Substitutions in a minibinder against a DUF3617 domain-containing protein

The starting design was a helical minibinder of 67 residues, with its first and third helices lying against a DUF3617 domain-containing protein from Comamonadaceae. All structures and outcomes here were predicted computationally, and none was tested in the lab.

Target sequence: MPKASPLLSCLLLCSASAFAQTQAPGLWAVQSKMGGNPEMDKAMAEMQKQMASMPPAQRKQMEAMMGKNGMSVAPGGGFSLKVCITPEMAARAELPSQTEGSCTNTITSRSASTLKMKYVCTNPPSSGEGTYTFNGDKAYTMKMVMQSVRNGKPESMTIDGQGQWLAADCGAVKPIQMPAAPAK

Starting binder: MNLLEGIVKAYEIYVETGSADKAIDFLEEAAENGELEVDDDDDLDEILDSIVFMRDDYIRFLQMILQ

Predicted structure:
């Protein structure tokens, strides 16, 4: 028997949109804390103490010097980097070129709120795998395990990171730029 | 200069030149000249490499999510 509504099959033409993980354009603060490296932990704690013990005028001058390149001391120790994402990057109309170096990046899982990935680099040798968890387009957290070689010994460290949108105006922080091609 | 100041200046060199080697050379020269306050167990290249890696890893992350 012929079907009365064969055009209902056309409703299956709703394209499944690929998951669009987005970040709001503007100024972002990103920070990471590395575990499994007690020498690094000591060095970061010492630098935090140096900042905290400075006289207020000297601290303000140090903060200005750090801020010139988007660096600050994170709460709880370590560094926070400020990065600027343009509207063109956020809309995927202008993307960074591929990473230089001998690295292969693989997305192992992607959902609306989660991206899992691995990377392997050969020069110098390193690898990592991680999970990014998004809370809308203005916040995310990250957990990563990284392996590398230091002084001929394999090392492993964990990285707990986060990103937070700060402002639409990047101020003095320049947009992220990638080398287009070997210059010289 | 203290360690924090040295690291921040080295990071600036890295950002401006794209060369981690030049940034490390600055720190090591400052330490050799007695111009940088360091402990014997401070590993200057490891400290800087971890900060450089944090920036490079974030760029890689952007490339994955924005593409």
């Amino acid at each position: 028997m012929p079907k009365a509504s064969p055009l209902l099959s056309c409703l299956l033409l709703c394209s499944a949109s690929a998951f669009a993980q987005t970040q709001a354009p503007g100024l972002w603060a990103v920070q990471s804390k590395m575990g499994g490296n007690p020498e690094m932990d000591k060095a970061m704690a010492e630098m935090q103490k140096q900042m905290a013990s400075m006289p207020p005028a000297q601290r303000k001058q140090m903060e200005a010097m750090m801020g010139k390149n988007g660096m600050s001391v994170a709460p709880g120790g370590g560094f926070s980097l400020k990065v600027c994402i343009t509207p063109e990057m956020a809309a995927r109309a202008e993307l960074p070129s591929q990473t230089e170096g001998s690295c292969t990046n693989t997305i192992t899982s992607r959902s609306a709120s989660t991206l899992k990935m691995k990377y392997v680099c050969t020069n110098p040798p390193s690898s990592g795998e991680g999970t990014y968890t998004f809370n809308g387009d203005k916040a995310y957290t990250m957990k990563m395990v990284m392996q590398s070689v230091r002084n001929g010994k394999p090392e492993s460290m964990t990285i707990d990171g986060q990103g937070q949108w700060l402002a639409a105006d990047c101020g003095a922080v320049k947009p992220i730029q990638m080398p287009a091609a070997p210059a010289k | 200069m203290n360690l924090l100041e040295g690291i921040v200046k080295a990071y600036e060199i890295y950002v401006e030149t794209g060369s981690a080697d030049k940034a490390i050379d600055f720190l090591e020269e400052a330490a050799e000249n007695g111009e940088l306050e360091v402990d014997d167990d401070d590993d200057l290249d490891e400290i800087l490499d971890s900060i450089v890696f944090m920036r490079d890893d974030y760029i890689r992350f952007l490339q994955m999510i924005l593409q």

The first helix laid Leu4, Ile7 and Val8 against a methionine-rich helical region of the target that included Met47, Met51 and Met65. The third helix crossed the target's strands, meeting a largely nonpolar surface through Ile51, Phe53, Met54, Tyr58, Phe61 and Met64. Each variant was made from the best design so far and compared with it.

The first variant changed isoleucine 65 to leucine, and the modelled interaction got stronger. Near the end of the third helix, Ile65 had touched target Gln23, with a backbone hydrogen bond to Arg92. Leucine also reached the target's Gln21, Thr22 and Phe134, and its backbone bonded to Arg110 instead. The two side chains are the same size, so branching farther from the backbone probably suited this spot. Leu65 was carried forward.

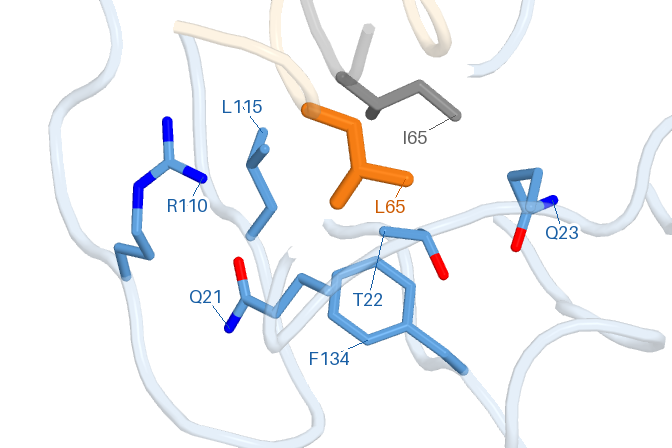
Isoleucine 65 (gray, old) to leucine (orange, new), with target Gln21, Thr22, Gln23, Arg110 and Phe134 in blue. These views use one predicted model apiece and draw its polar contacts as dashes; the description keeps to bonds found in a majority of the models.

Changing arginine 55 to histidine, in the third helix, was computed to be unfavorable. Arginine had only grazed target Leu81 and Ile176, and histidine kept just the faint Leu81 contact. Binder residues 2 to 4 also lost interactions with target Gln50, though the local contacts did not explain why. Arg55 stayed.

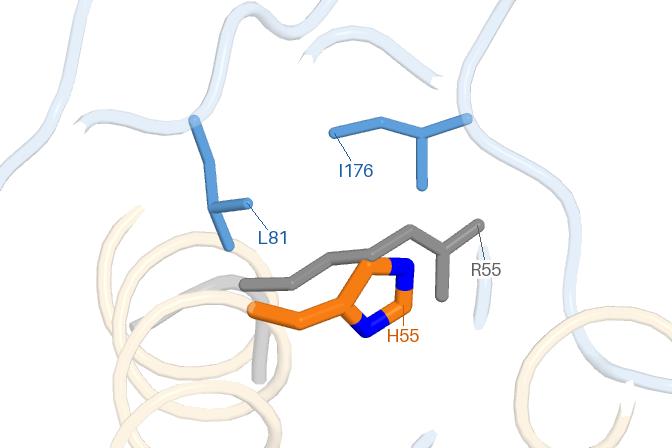
Arginine 55 to histidine, beside target Leu81 and Ile176.

Next came methionine 64 to arginine, which was expected to hurt. From the third helix, methionine had nestled among target Ile107, Leu115, Met117 and Tyr132, with its backbone bonded to Arg110. Arginine found no lasting contact, and binder Leu65 lost its own bond to that target arginine. A positive charge was presumably a poor match for a greasy patch beside another positive residue. Met64 was retained.

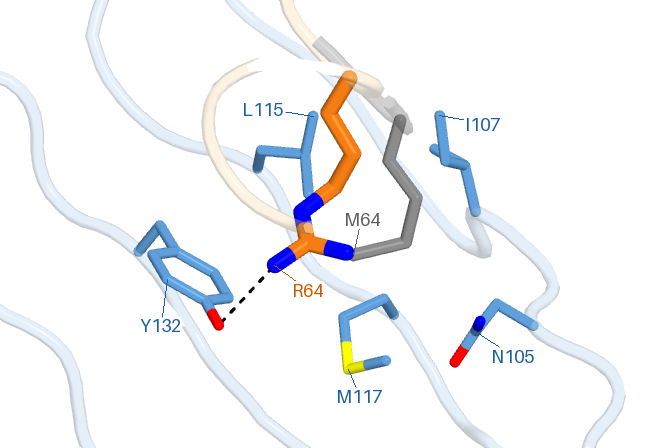
Methionine 64 to arginine, with target Ile107, Leu115, Met117 and Tyr132.

One variant combined glutamate 46 to methionine, tyrosine 58 to proline and phenylalanine 61 to isoleucine, all in the third helix. By the model, it was more likely to bind. Met46 gave up a hydrogen bond to target Asn37 and a salt bridge to Arg150, but removed a negative charge near Glu155 and rested against Glu39, Met40 and Arg150. Pro58 kept the tyrosine's contacts with target Val30 and Ile85 while losing Trp28, Val83 and Tyr140. Ile61 met the same target residues as phenylalanine had: Gln23, Tyr132, Phe134 and Tyr140.

Elsewhere, binder Tyr14 reached target Ile176, and binder Val15 formed a hydrogen bond between its backbone and that of target Gln177. Smaller side chains may have let the binder settle differently, but no single substitution could be credited from this variant alone. All three were carried forward.

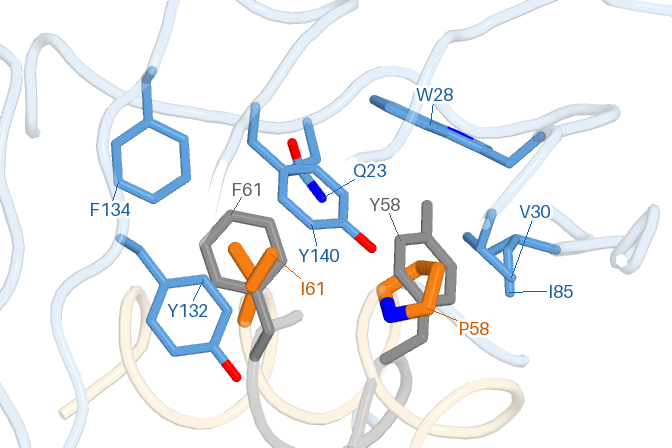
Tyrosine 58 to proline and phenylalanine 61 to isoleucine, with target Trp28, Val30, Ile85, Tyr132, Phe134 and Tyr140.

Switching isoleucine 47 to methionine left the modelled interaction about the same. Both side chains leaned from the third helix onto target Ala43, suggesting that either nonpolar shape could do the job. The best design so far kept Ile47.

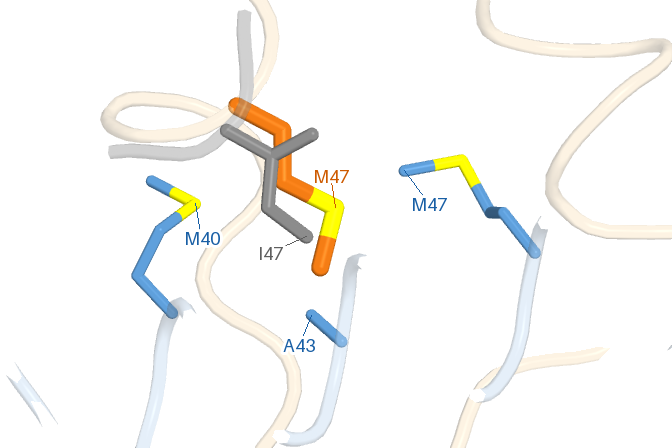
Isoleucine 47 to methionine, near target Met40, Ala43 and Met47.

The variant with methionine 46 to tyrosine, phenylalanine 53 to methionine and glutamine 67 to phenylalanine was expected to be a weaker binder. Tyr46 gained a hydrogen bond to target Asn37, but Met53 lost the ring's contacts with target Tyr119 and Met144 while picking up Met146. At the binder's tip, Phe67 lost the glutamine's hydrogen bond to the backbone of target Asn105 and only brushed Arg110. The effects could not be separated, and none of the three was kept.

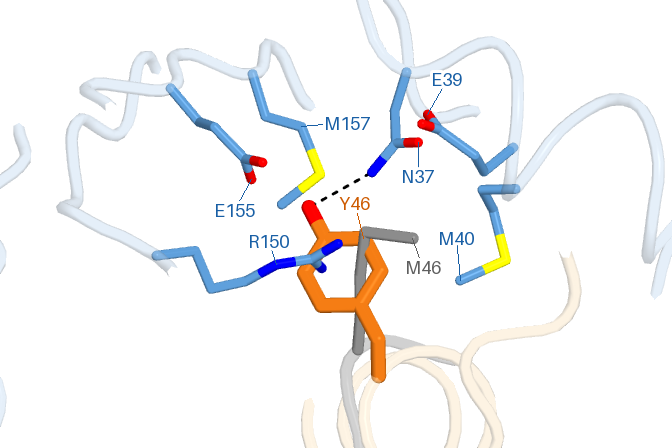
Methionine 46 to tyrosine, with target Asn37, Met40, Arg150 and Met157.

Reverting methionine 46 to glutamate made the modelled interaction weaker. The methionine's contacts with target Glu39, Met40 and Arg150 disappeared, leaving a carboxylate close to Glu155, and the earlier salt bridge did not return. This isolated one part of the earlier triple substitution and supported keeping Met46, probably because it offered nonpolar contact without charge repulsion.

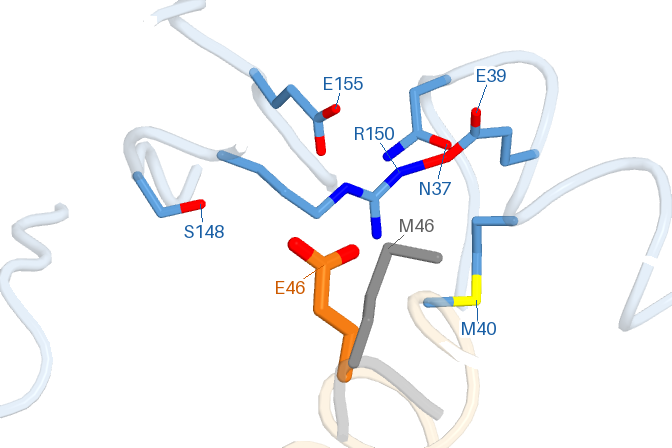
Methionine 46 to glutamate, with target Glu39, Met40, Arg150 and Glu155.

Together, leucine 4 to tyrosine, isoleucine 7 to valine and methionine 46 to asparagine were computed to be strongly unfavorable. The binder took up a different position. Tyr4 lost target Phe79 and reached the target's Met54 and Met62, Val7 still touched target Met47, and Asn46 kept only target Glu39. A bulky ring may have fitted badly among the methionines, though the shorter side chains could also have mattered. The variant was dropped.

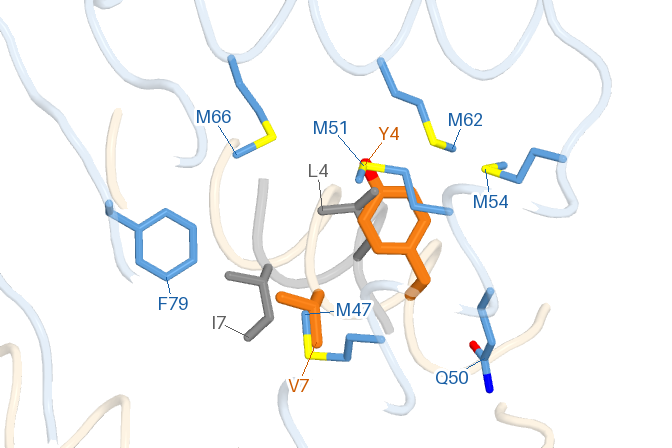
Leucine 4 to tyrosine and isoleucine 7 to valine, with target Met47, Met51, Met54, Met62 and Phe79.

In the second helix, aspartate 21 to alanine was computed to be neutral. Aspartate had sat against the like-charged target Glu100, which alanine scarcely reached. Any relief from repulsion may have been offset by lost contact, both here and at binder Met46 and Phe53. Asp21 remained.

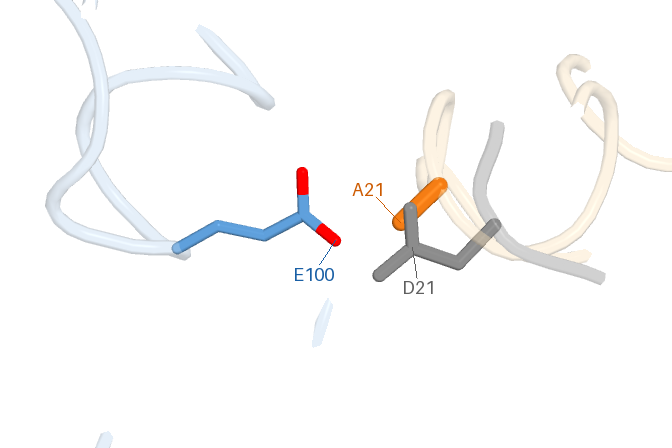
Aspartate 21 to alanine, beside target Glu100.

With aspartate 45 to tyrosine and isoleucine 51 to asparagine, the design was much less likely to bind, by the model. Ile51 had rested on target Phe79 and Leu81, whereas asparagine only skimmed Ser126 as the binder shifted. Position 45 went from no stable contact to a marginal one with target Arg150. Putting a polar amide in a hydrophobic patch seemed the likelier cause, although it was not tested alone. Neither substitution was kept.

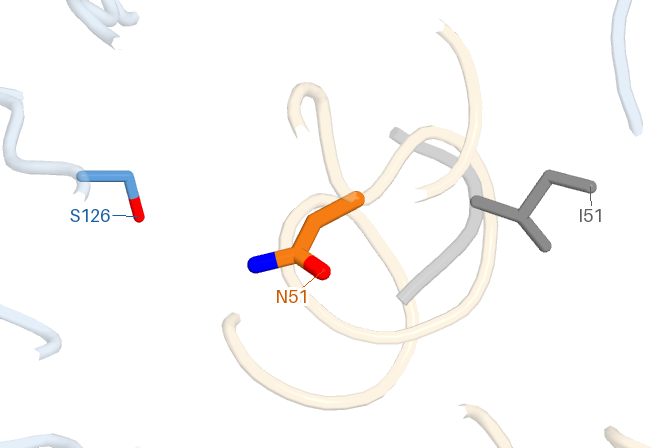
Isoleucine 51 to asparagine near target Ser126, with the old binder overlaid on the new pose.

Changing glutamine 67 to threonine made no real difference to predicted binding. Threonine lost both the hydrogen bond to the backbone of target Asn105 and the contact with Ile107, so these terminal interactions apparently contributed little. Gln67 stayed in place.

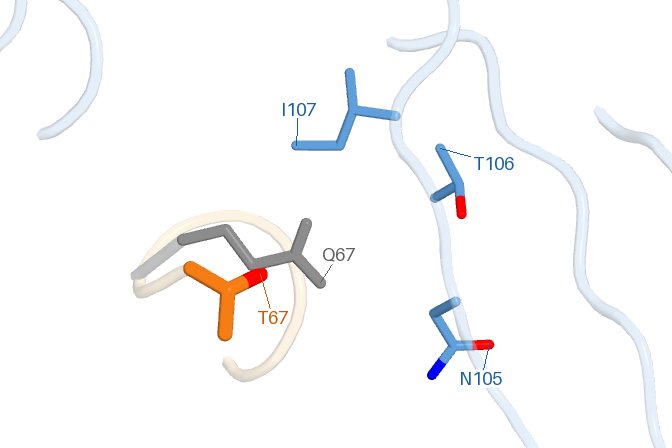
Glutamine 67 to threonine, with target Asn105, Thr106 and Ile107.

Pairing glutamate 12 to lysine with glutamine 63 to methionine was expected to hurt. On the first helix, the charge reversal removed a salt bridge to target Lys68. On the third, methionine lay along target Ala93, Glu94 and Leu95 but could not replace the glutamine's hydrogen bonds to Asn105 and the Ala93 backbone. Either loss of polar pairing could have been responsible, and both substitutions were discarded.

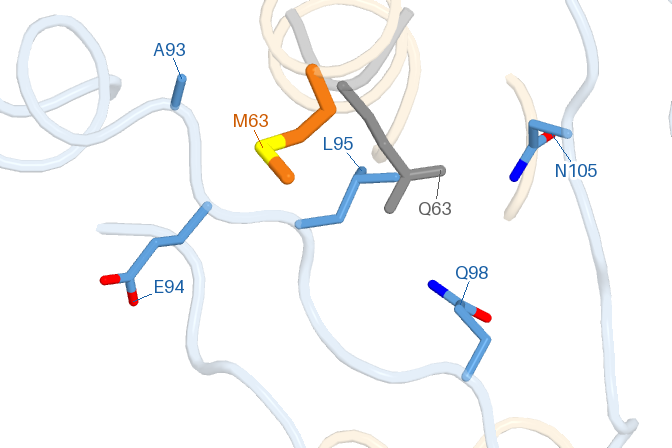
Glutamine 63 to methionine, with target Ala93, Glu94, Leu95 and Asn105.

Another variant carried aspartate 56 to asparagine, isoleucine 61 to phenylalanine and glutamine 67 to leucine, and was expected to be a far weaker binder. Previously, Asp56 had touched target Leu95, Ile61 the target's aromatic cluster around Phe134, and Gln67 target Ile107. The model could not place the variant reliably, so there were no new contacts to explain the result. Phenylalanine had fitted at 61 in the starting design, which cautioned against blaming it alone. The variant was set aside.

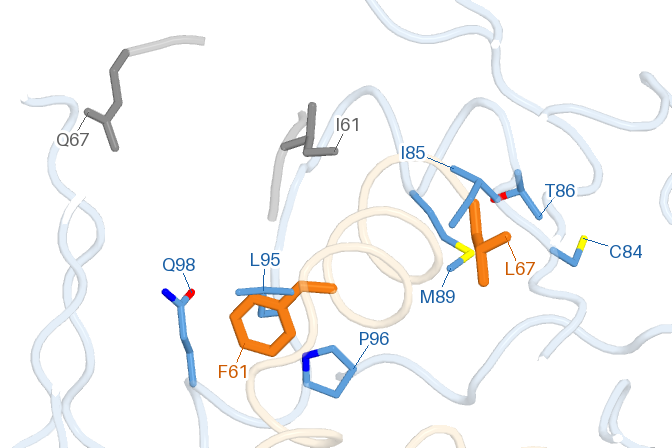
Glutamine 67 to leucine and isoleucine 61 to phenylalanine, overlaid on the earlier design's pose, with target Ile85, Met89, Leu95 and Pro96.

The combination of tyrosine 11 to lysine, tyrosine 14 to arginine and isoleucine 51 to valine was computed to be highly unfavorable. Tyr11 had covered target Asn69, Met71 and Leu81, Tyr14 had met target Pro96 and Ile176, and Ile51 had sat on target Phe79 and Leu81. Again no trustworthy arrangement emerged. Replacing two first-helix rings with charges while trimming Ile51 plausibly removed too much hydrophobic surface, and the original residues stayed.

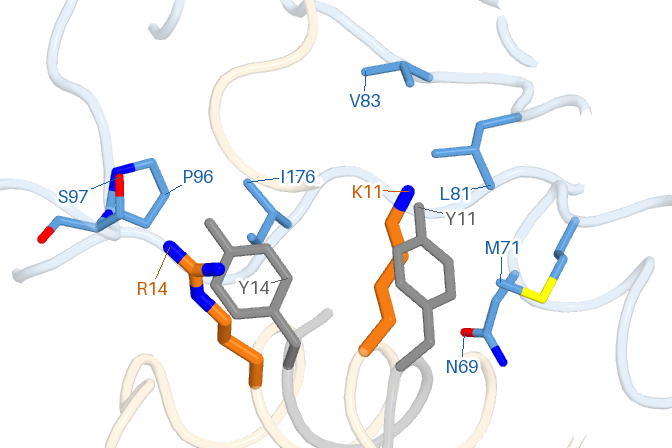
Tyrosine 11 to lysine and tyrosine 14 to arginine, overlaid on the earlier design's pose, with target Asn69, Met71, Leu81, Pro96 and Ile176.

After leucine 3 to isoleucine, serine 19 to tyrosine and glutamine 63 to isoleucine, the modelled interaction got much weaker. The binder shifted, and Ile3 lost the target's Glu46 and Met47. Ile63 touched target Leu95 but lacked the glutamine's hydrogen bonds. Tyr19, at a previously unengaged loop position, reached target Thr99, Glu100 and Pro179, evidently without making up the difference. None was kept. Both variants that removed Gln63 fared poorly, which hinted at its value without proving it.

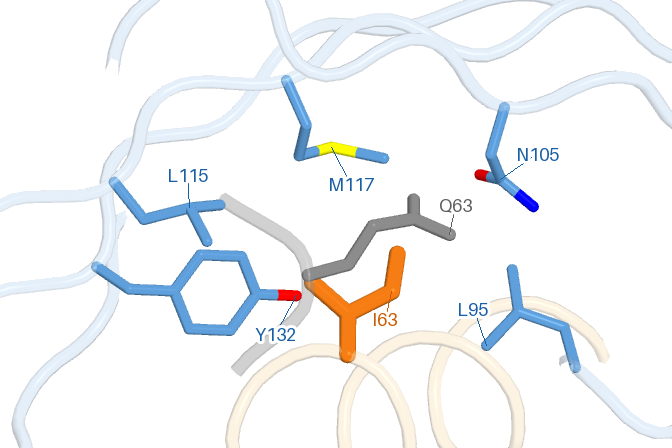
Glutamine 63 to isoleucine near target Leu95, Asn105 and Met117, with the old binder overlaid on the new pose.

Changing asparagine 2 to serine along with arginine 60 to alanine left the design less likely to bind, by the model. Ser2 kept only a trace of the contact with target Gln50. In the third helix, Ala60 lost target Asn105 and merely grazed Leu95. Both replacements may have been too short to reach their partners, and neither was adopted.

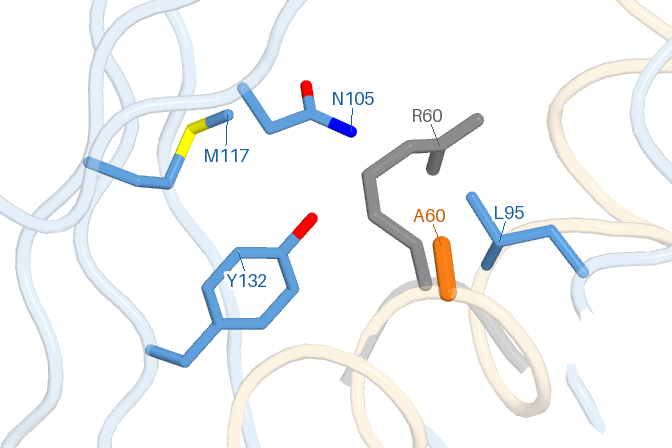
Arginine 60 to alanine, with target Leu95, Asn105, Met117 and Tyr132.

Leucine 4 to lysine plus tyrosine 14 to asparagine was expected to hurt badly. The binder adopted a different arrangement, in which Lys4 left target Met47, Met51 and Phe79 and hydrogen-bonded to Gln50 and Ser53. Asn14 kept none of the tyrosine's hold on target Pro96 and Ile176. The loss of two hydrophobic anchors was a likely explanation, and the variant was rejected.

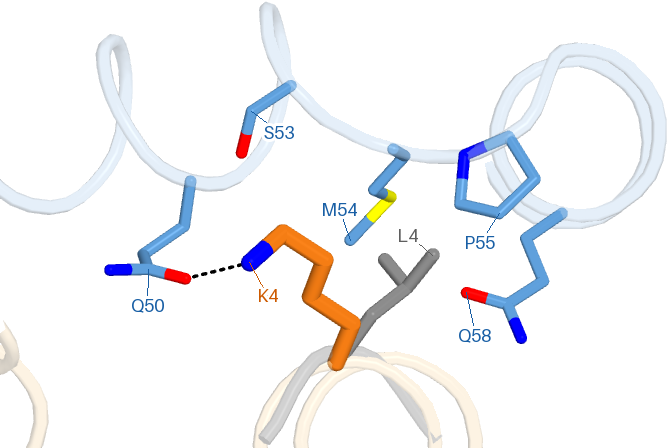
Leucine 4 to lysine near target Gln50, Ser53 and Met54, with the old binder overlaid on the new pose.

Aspartate 42 to isoleucine, made together with methionine 54 to isoleucine, was computed to be favorable. In the loop before the third helix, Asp42 had sat near the target's Glu46. Isoleucine removed that like-charge pairing and lay against target Lys42 and Ala43. Binder Ile54 kept target Gln31, Ser32 and Leu81 but lost Val30, while binder Pro58 gained target Trp28. Trading repulsion for nonpolar contact was a plausible reason, though neither substitution was tested alone. Both were kept.

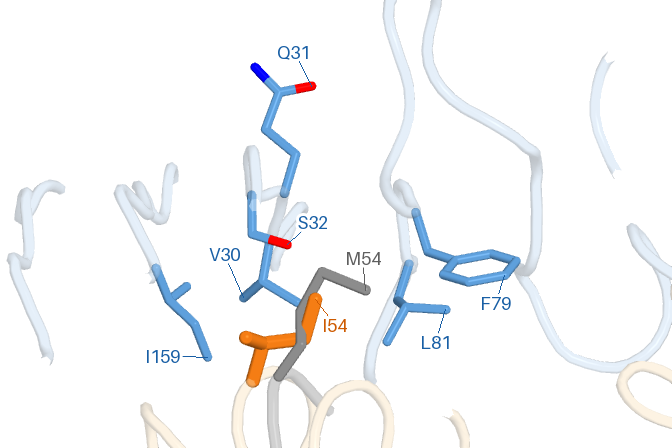
Methionine 54 to isoleucine, with target Val30, Gln31, Ser32 and Leu81.

That variant was the best overall, differing from the start by Ile42, Met46, Ile54, Pro58, Ile61 and Leu65. It was expected to be a far stronger binder than the starting design, and its interface was predicted with confidence.

Final binder: MNLLEGIVKAYEIYVETGSADKAIDFLEEAAENGELEVDDDIDLDMILDSIVFIRDDPIRILQMLLQ

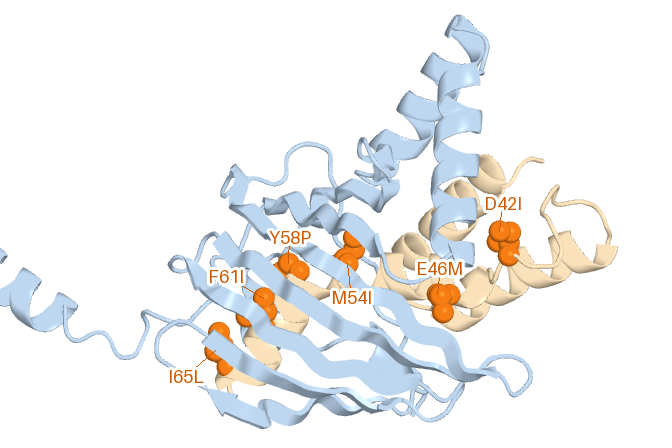
The whole final complex, with the target pale blue, the binder pale orange and the side chains that differ from the start as orange spheres.

Overall, the predictions favored a binder that covered the target's methionine-rich helices and nonpolar strands with hydrophobic side chains. On the first helix, that meant aliphatic Leu4 and Ile7 and aromatic Tyr11 and Tyr14. On the third, it meant Ile51, Phe53 and Ile54 over the strands, compact Pro58 and Ile61, and Met64 and Leu65 at the far end. Near the target's acidic Glu46 and Glu155, nonpolar residues at binder positions 42 and 46 were preferred to acids. The evidence was clearest for Met46, Met64 and Leu65, each tested alone, while the others rested on combined substitutions.

The favored designs also kept polar partners: binder Glu12 for target Lys68, binder Gln63 for the backbone of target Ala93, and the long arginines at binder positions 55 and 60. Positions 21, 47 and 67 each tolerated the single substitution tried. What the predictions argued against was placing charged or small polar side chains at the hydrophobic anchors, facing the target's Glu155 with an acid at binder position 46, or giving up established contacts simply to add new ones.